Student: A glutamate on one of the target's helices sits in the middle of this site, ringed by nanobody side chains. The target is a Roadblock/LAMTOR2 domain-containing protein from Gammaproteobacteria.

Its sequence is: MSNSLHENIEVIESGYEFLLAYAAQGRESDDGSDTRATLSRMSDATVAIVTSLGDEDGEFPAVVVDDSRKAGAAIRLVLGQDKISSELVDNLNASIHLRALLTDLFLLSETGNSNQRD

The starting nanobody is: QVQLVESGGALVQPGGSLRLSCAASGFTSSISRDRWYRQAPGKEREWVATIYSRSGVTAYEDSVKGRFTISRDDARNTVYLQMNSLKPEDTAVYYCAKGGLNPGGEIFIRSWGQGTQVTVSS

Co-folded model of the target and the binder:
């Protein structure tokens, strides 16, 4: 797994940790919060993953690309709102698309770590 | 068996600074995420910051962004939390933690430290 791919995976995972905390805050608006910046970085990371893996042959790279596109689309839907409530983020966090991507990235990290070459 | 020991908690005046340390022992190098949590009296323990050891990617809870910095010294197997511009609402027991994300994005914590008290008061 390339350093660029690894970094993008970690951007998405650390962003998700932020979103879990934000979802618990009970806010009606994201004013004064880093929520939009976090979602934007996650969206950019999904695009970078698609670019990084888009030319790879194989079943699992194709799965990751597809799930990255789907999760990215869900993130951008939320980014399009005038106000991003904790409830909206809680619904995004529960979405099948985001959870599928997180599972894919977990699998990449586990297999990439055990199969890394110098 | 992973053991975490926090240090650096103190009484400071508002606007002051502290640096917390979390020394780890018994770890394998494969554990990639270090976290700080805090728990104020009568409140639930809350997430403060996370760092990934490989890339240095960080994340911060909104109320500490720009004031707190999480960092790691791999050679010493130690994680730090630099806390600047401290406020009375930062008063809490601070815990370091190591863990990850389960499939599907559920956070798990493998190890907790015993905590270090930070008190911000005039």
């Amino acid at each position: 797994m390339s350093n660029s791919l690894h970094e993008n995976i970690e951007v998405i995972e650390s962003g998700y940790e932020f979103l879990l905390a934000y979802a618990a805050q009970g806010r009606e608006s994201d004013d004064g919060s880093d929520t939009r910046a976090t979602l934007s970085r996650m969206s950019d990371a999904t695009v970078a993953i698609v670019t990084s893996l888009g030319d790879e042959d194989g079943e699992f790279p194709a799965v990751v690309v597809d799930d990255s596109r789907k999760a990215g689309a869900a993130i951008r839907l939320v980014l399009g709102q005038d106000k991003i409530s904790s409830e909206l983020v809680d619904n995004l966090n529960a979405s099948i698309h985001l959870r599928a991507l997180l599972t894919d990235l977990f699998l990449l990290s586990e297999t990439g770590n055990s199969n890394q070459r110098d | 068996q992973v053991q975490l020991v926090e240090s650096g908690g103190a009484l400071v005046q508002p606007g002051g600074s502290l640096r917390l340390s979390c020394a780890a022992s018994g770890f394998t190098s494969s554990i990639s995420r270090d976290r700080w949590y805090r728990q104020a009296p009568g409140k639930e323990r809350e997430w403060v910051a996370t760092i990934y050891s490989r890339s240095g990617v960080t994340a911060y809870e909104d109320s500490v962004k720009g004031r707190f910095t999480i960092s790691r010294d791999d050679a010493r197997n130690t994680v730090y939390l630099q806390m600047n511009s401290l406020k009375p609402e930062d008063t809490a027991v601070y815990y370091c933690a190591k863990g990850g994300l389960n499939p599907g994005g559920e956070i798990f914590i493998r190890s907790w430290g015993q905590g270090t008290q930070v008190t911000v008061s005039s």

How do they meet?

Tutor: All the structures and outcomes here come from computation, and none is measured. Numbering runs sequentially along each chain, without an antibody scheme. Your glutamate is target E17, which forms a salt bridge with binder R35, hydrogen-bonds to binder T50, and lies against binder W47 and I107. Nearby, target E10 meets CDR2, and target E13 pairs with binder R33. Each mutant is made from the best design so far, the baseline, and compared with it.

Student: What does R54→L in CDR2 do?

Tutor: It gives a predicted loss. The arginine rests against target H6, while the leucine mutant cannot be placed reliably, so its contacts are unknown. Removing a positive charge beside an acidic helix may be the cost.

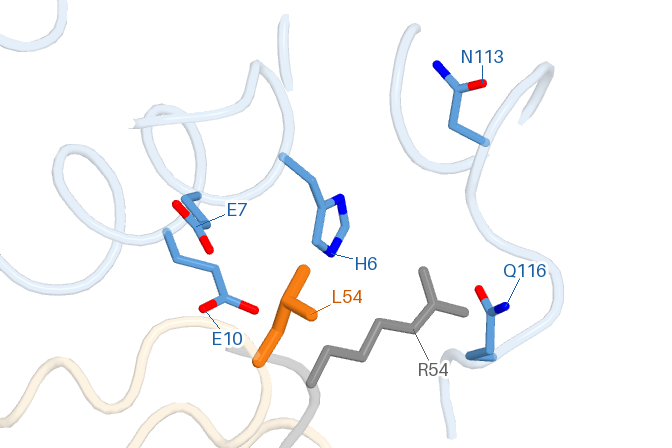
Binder R54→L near target H6, E7 and E10, with the old side chain gray, the new one orange and target residues blue. Each close-up shows one of several predicted models, with close polar atoms joined by dashes; some don't hold up in repeat predictions, and the text doesn't count them.

Student: And S55→G next door?

Tutor: Predicted affinity is about the same. Serine's hydrogen bond to target E10 goes, and glycine makes no lasting contact. New bonds elsewhere, including from binder W47 and Y52 to target E17, may compensate. The baseline keeps serine.

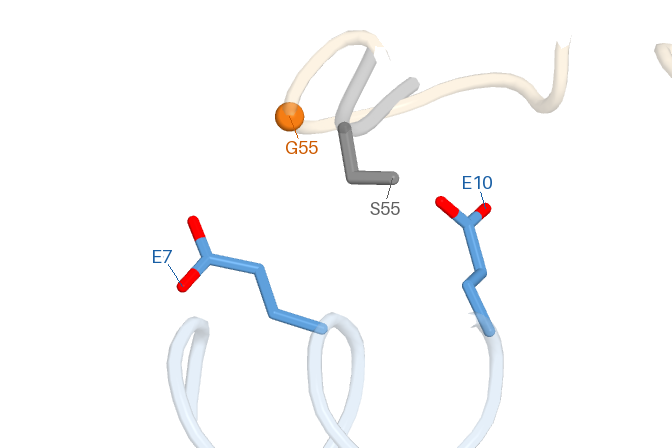
Binder S55→G beside target E7 and E10.

Student: What about G104→T in CDR3?

Tutor: The modelled interface is about as good as before, so glycine stays. The backbone hydrogen bond moves from target T103 to R99, and binder I107 leaves target L20. There seems to be room here for a small side chain.

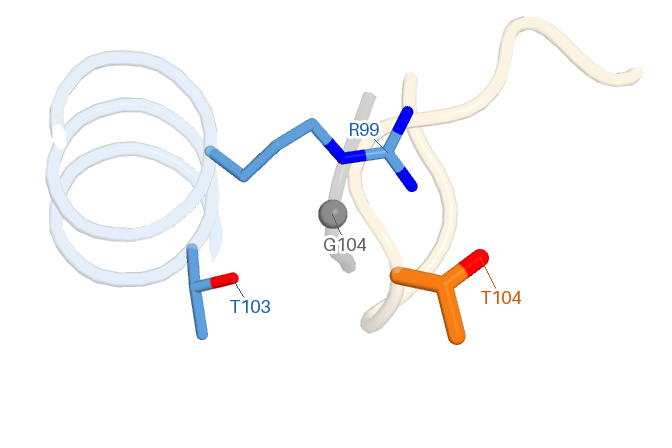
Binder G104→T with target R99 and T103.

Student: How does L101→M, in the same loop, fare?

Tutor: It brings a large predicted gain and becomes the baseline. Leucine lies against target E13, and methionine reaches target Y16 as well. Binder W47 and R54 also gain hydrogen bonds to target E17 and H6, respectively. A flexible, unbranched chain may settle more easily here, though that does not establish the tyrosine contact as the cause.

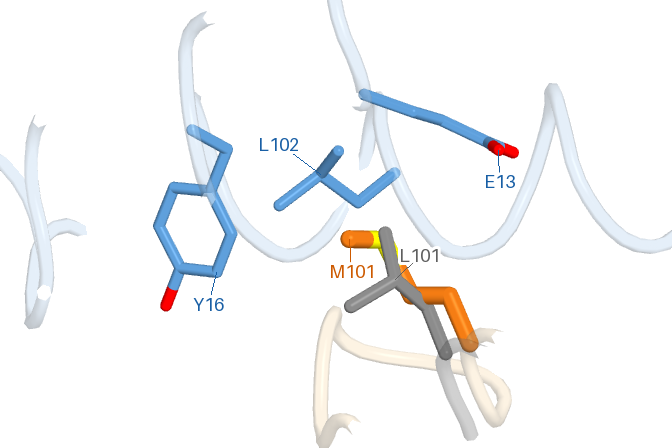
Binder L101→M among target E13, Y16 and L102.

Student: What happens with G104→Y?

Tutor: Predicted affinity decreases sharply, and the swap is dropped. In this baseline, glycine's backbone bonds to target R99 and T103, whereas tyrosine's keeps only R99. Binder Y52 also loses its bond to target E13. Since threonine is tolerated, the ring's bulk is a likelier problem than a strict need for glycine.

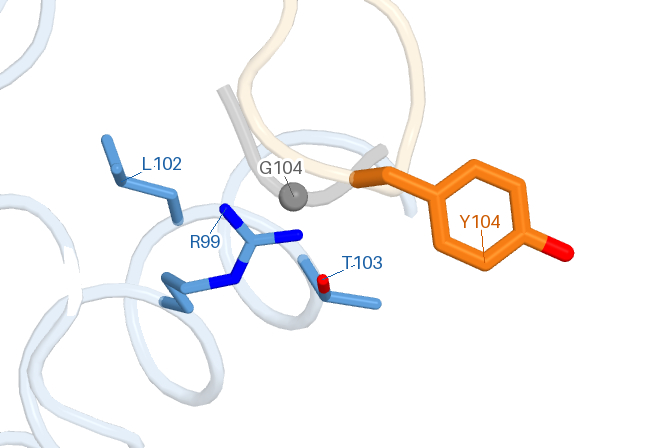
Binder G104→Y near target R99, L102 and T103.

Student: And reversing a CDR3 charge with R110→D?

Tutor: That is expected to help, and it joins the baseline. Neither residue holds a contact with the target, so direct interactions do not explain it. The effect may be indirect, perhaps through the shape of the loop.

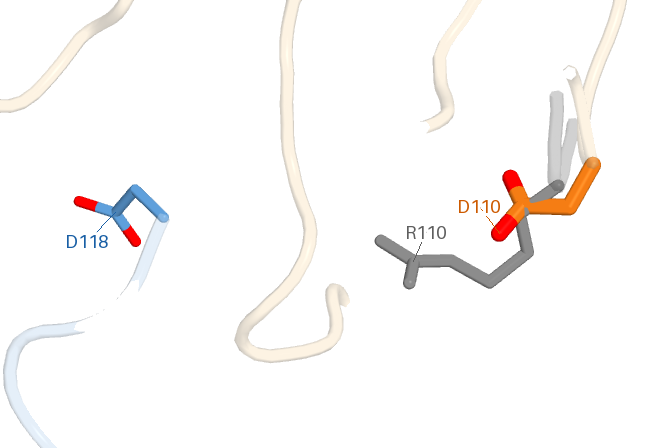
Binder R110→D with target D118.

Student: What about I31→S in CDR1 with M101→L and I107→L in CDR3?

Tutor: Together they are predicted to impair binding severely, so none stays. Binder position 31 loses only a glancing touch on the target's tail, and L101 still meets target E13 and Y16. Binder I107 lies against target E17 and L20, but L107 merely grazes E17. Moving the side chain's branch point may spoil that fit, although the swaps are not separated here.

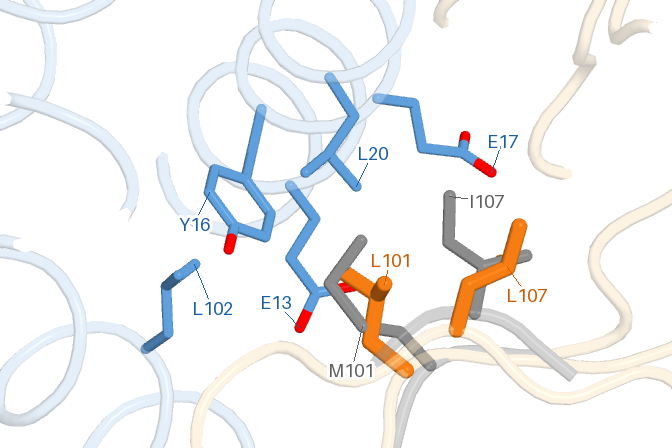
Binder M101→L and I107→L with target E13, Y16, E17 and L20.

Student: What does V57→S in CDR2 do alone?

Tutor: The modelled interface deteriorates greatly, and valine stays. It sits against target E10 and V11, while serine hardly reaches E10. Neighbouring binder S55 also loses its packing against target E7 and its backbone bond to E10. Valine's methyl groups probably help seat this stretch on the helix, since even a glutamate offers a nonpolar stem to lean on.

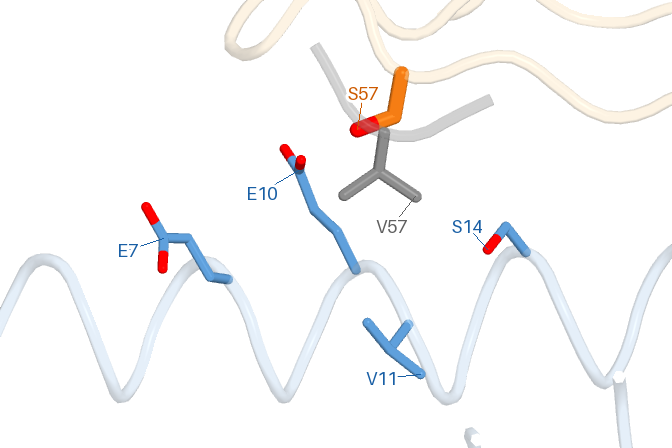
Binder V57→S near target E7, E10, V11 and S14.

Student: And V57→S together with Y52→F and G104→S?

Tutor: That is a large predicted loss, leaving the baseline unchanged. Binder F52 keeps the ring's packing against target E10, E13 and S14, but lacks the hydroxyl that bonds to the S14 backbone. Binder S57 loses target V11, and the backbone bond at binder 104 switches from target T103 to R99. V57→S is costly alone, so the other swaps cannot be judged.

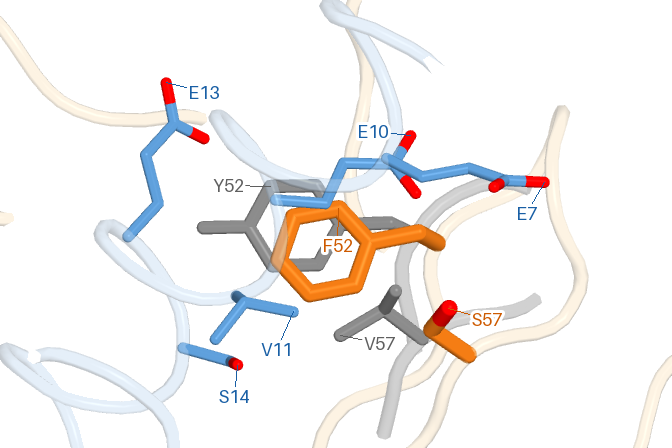
Binder Y52→F and V57→S facing target E10, V11, E13 and S14.

Student: How about I31→R and R33→G in CDR1, plus T50→S in CDR2?

Tutor: Predicted affinity increases, and all three enter the baseline. Binder G33 gives up the salt bridge to target E13, but binder R31 now pairs with target E13 and E110 and lies against S109, where isoleucine only brushes the tail. Binder S50 keeps the hydrogen bond to target E17, and binder Y52 gains one to it. The arginine looks well placed between acidic groups, but the credit belongs to the set.

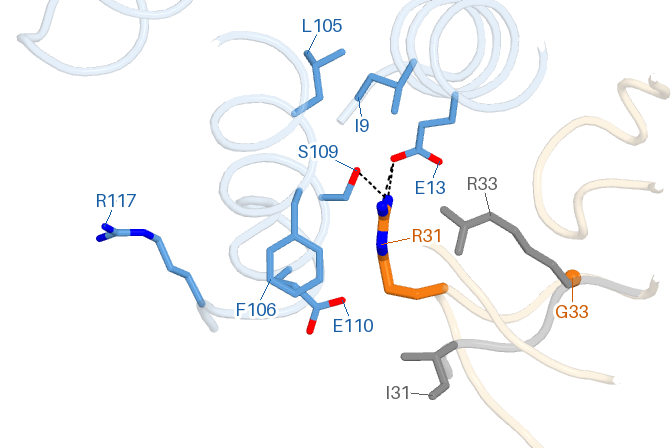
Binder I31→R and R33→G with target E13, S109 and E110.

Student: What follows from S50→T, V57→S and M101→L?

Tutor: The combination is expected to hurt and is set aside. The pose shifts, with binder L101 leaving target Y16 for L102 and F106 while staying on E13. Binder T50 still bonds to target E17, but S57 loses valine's hold on target E10 and V11. That missing packing is a plausible cause, given V57→S alone.

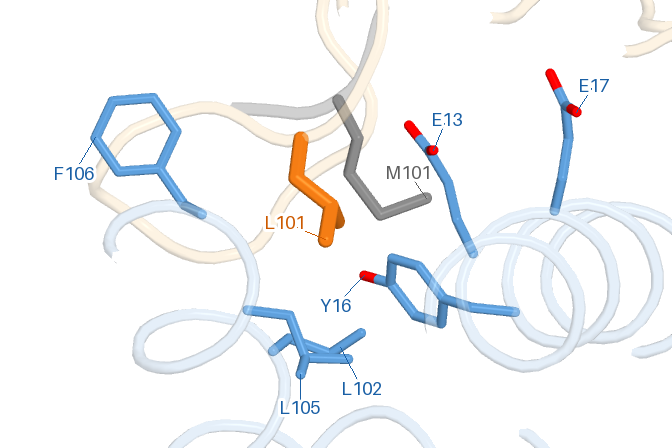
Binder M101→L among target E13, Y16, L102 and F106.

Student: And R31→Y by itself?

Tutor: There is no clear predicted change, so arginine stays. Tyrosine makes no stable contact, and the salt bridges to target E13 and E110 vanish. They apparently add little overall, perhaps because pairing charges means giving up favorable interactions with water.

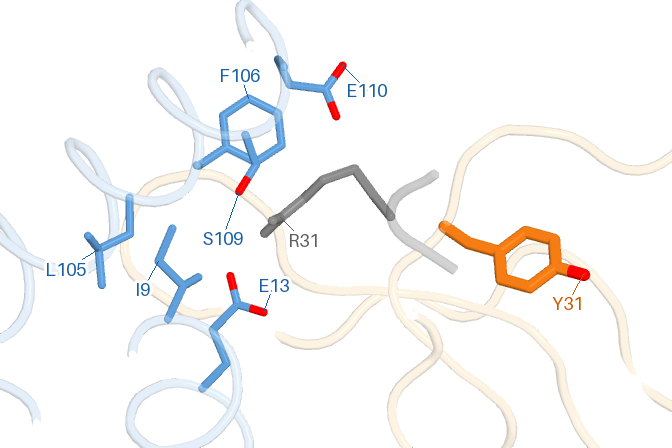
Binder R31→Y near target E13, S109 and E110.

Student: What about R31→I, V57→F and M101→I?

Tutor: They are expected to hurt badly, and the baseline stands. Binder I31 loses the arginine's contacts, while I101 still meets target E13 and Y16. Binder F57 lies against target S14 and R41 instead of E10 and V11, and binder A59 loses target S14. The ring may be too large for valine's place, though no single swap is isolated.

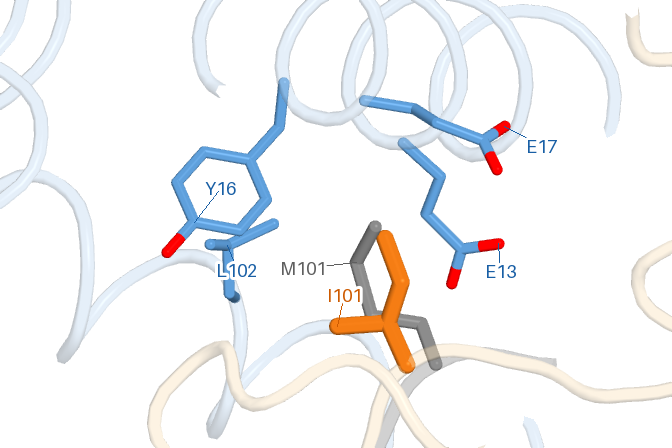
Binder M101→I beside target E13 and Y16.

Student: How does the polar swap M101→N fare?

Tutor: Predicted affinity holds roughly level, and methionine is retained. Asparagine keeps the contact with target E13 but loses Y16, while binder R54 gains a hydrogen bond to target N113. So neither a hydrophobic side chain nor reaching that tyrosine seems essential in this baseline.

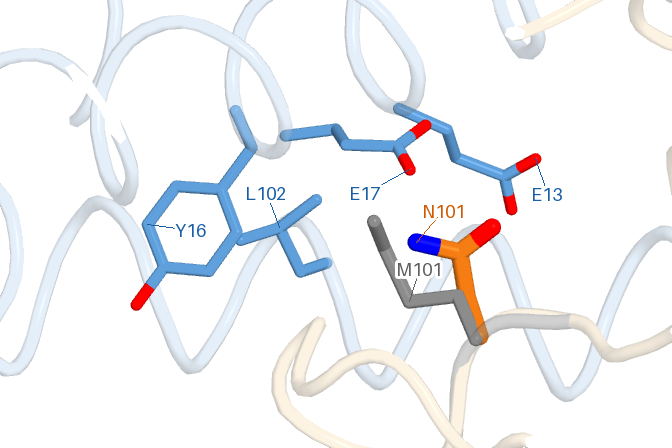
Binder M101→N with target E13 and Y16.

Student: And R31→K?

Tutor: It is predicted to make little difference and is not adopted. Lysine keeps the charge but only skims target S109 and E110, without arginine's salt bridges. That again suggests those bridges are dispensable.

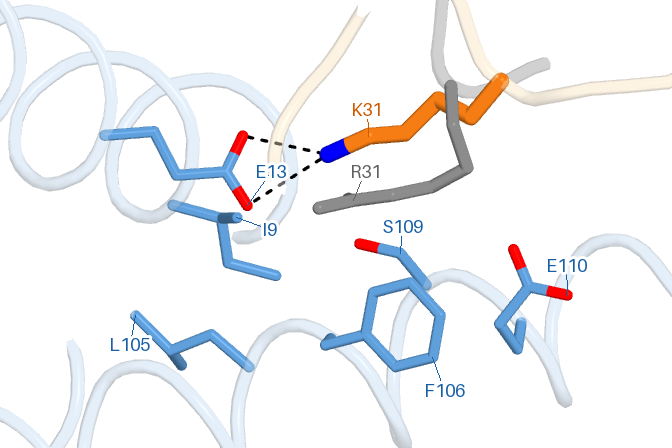
Binder R31→K beside target E13, S109 and E110.

Student: What do R35→I in CDR1, S50→D and I107→L do together?

Tutor: They produce a large predicted loss and are discarded. All three original residues touch target E17, and the mutant has no dependable pose. Removing that glutamate's positive partner while putting an acid beside it probably makes its burial unfavorable.

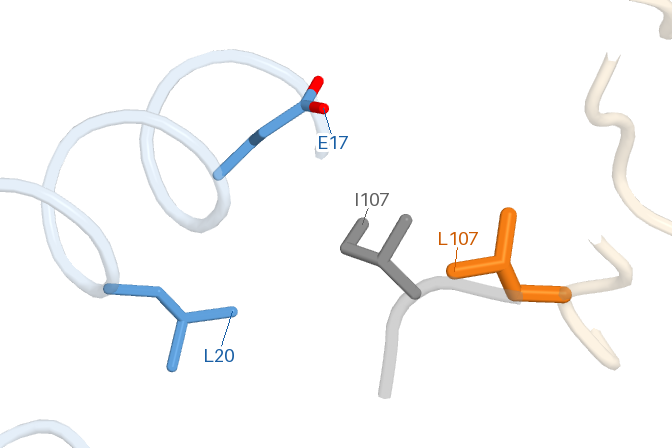
Binder I107→L near target E17 and L20, with the mutant laid onto the baseline's pose.

Student: What about R35→Y alone?

Tutor: It is predicted to impair binding greatly, so arginine remains. The swap removes the salt bridge to target E17, and the nanobody's placement becomes uncertain. Tyrosine can hydrogen-bond but cannot balance a negative charge, which suggests that this charge pair matters far more than those at binder 31.

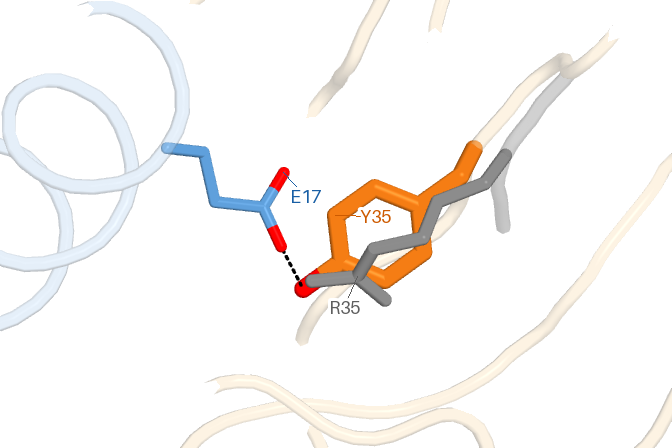
Binder R35→Y with target E17.

Student: And R31→I with S50→T and M101→L?

Tutor: The modelled interface comes out about even, and the baseline stays. Binder I31 loses the salt bridges, T50 keeps its bond to target E17, and L101 trades target Y16 for L102 while adding a backbone bond to E13. Binder R35 picks up a salt bridge to target E13, which may compensate. Methionine's advantage over leucine thus seems to depend on the surrounding sequence.

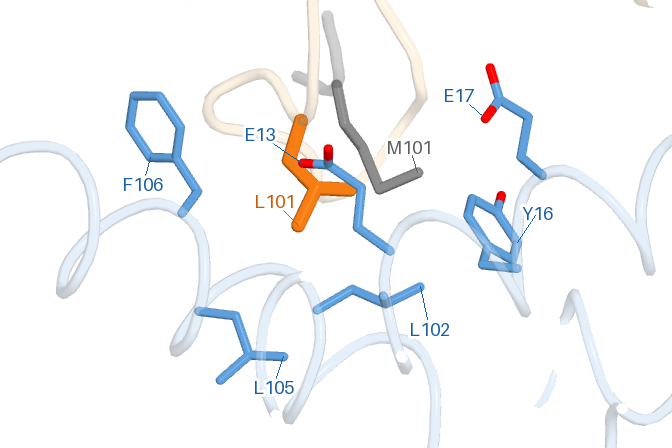
Binder M101→L near target E13, Y16 and L102.

Student: What happens with R35→A, S53→Y in CDR2 and P103→Q in CDR3?

Tutor: Predicted affinity decreases steeply, and none is kept. In the baseline, binder R35 pairs with target E17, binder S53 grazes target E10, and binder P103 rests on target T103 and F106. The mutant gives no trustworthy pose to compare. Losing the arginine could be enough, as R35→Y suggests, so the other swaps remain unresolved.

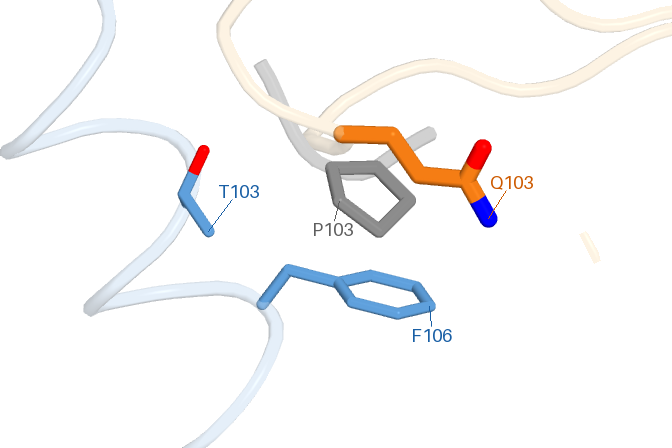
Binder P103→Q with target T103 and F106.

Student: Which design comes out best overall?

Tutor: The one carrying I31→R, R33→G, T50→S, L101→M and R110→D. It shows a large predicted gain over the start, with a confidently modelled interface.

Its sequence is: QVQLVESGGALVQPGGSLRLSCAASGFTSSRSGDRWYRQAPGKEREWVASIYSRSGVTAYEDSVKGRFTISRDDARNTVYLQMNSLKPEDTAVYYCAKGGMNPGGEIFIDSWGQGTQVTVSS

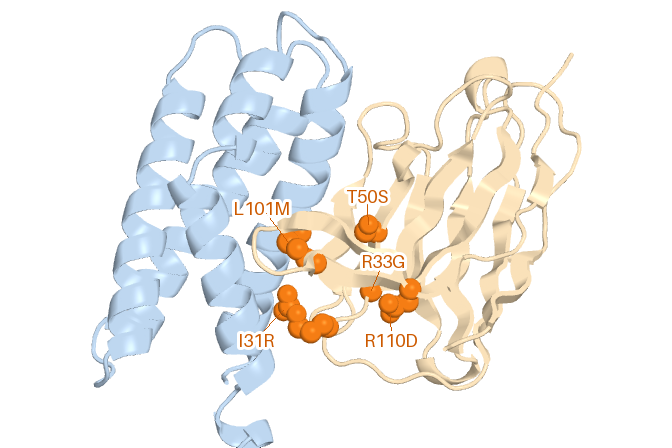
The whole final complex, with the target pale blue, the binder pale orange and side chains that differ from the start as orange spheres.

Student: So what does this target want from a binder?

Tutor: The predictions favor a positive partner for target E17, supplied by binder R35, with a small hydroxyl side chain at binder 50 and binder W47, Y52 and I107 around it. They also favor a compact nonpolar residue at binder 57, valine here, against target E10 and V11, and arginine over leucine at binder 54. Binder E61, D62 and K65 add polar framework contacts around target Q25, R27 and D34, though no swap tests them.

In CDR3, the predictions favor methionine at 101 against target E13, with asparagine about as good, a small residue at 104, and aspartate over arginine at 110. Binder position 31 is permissive despite its salt bridges. They argue against removing the charge at binder 35, putting serine at 57, or placing a bulky ring at 104.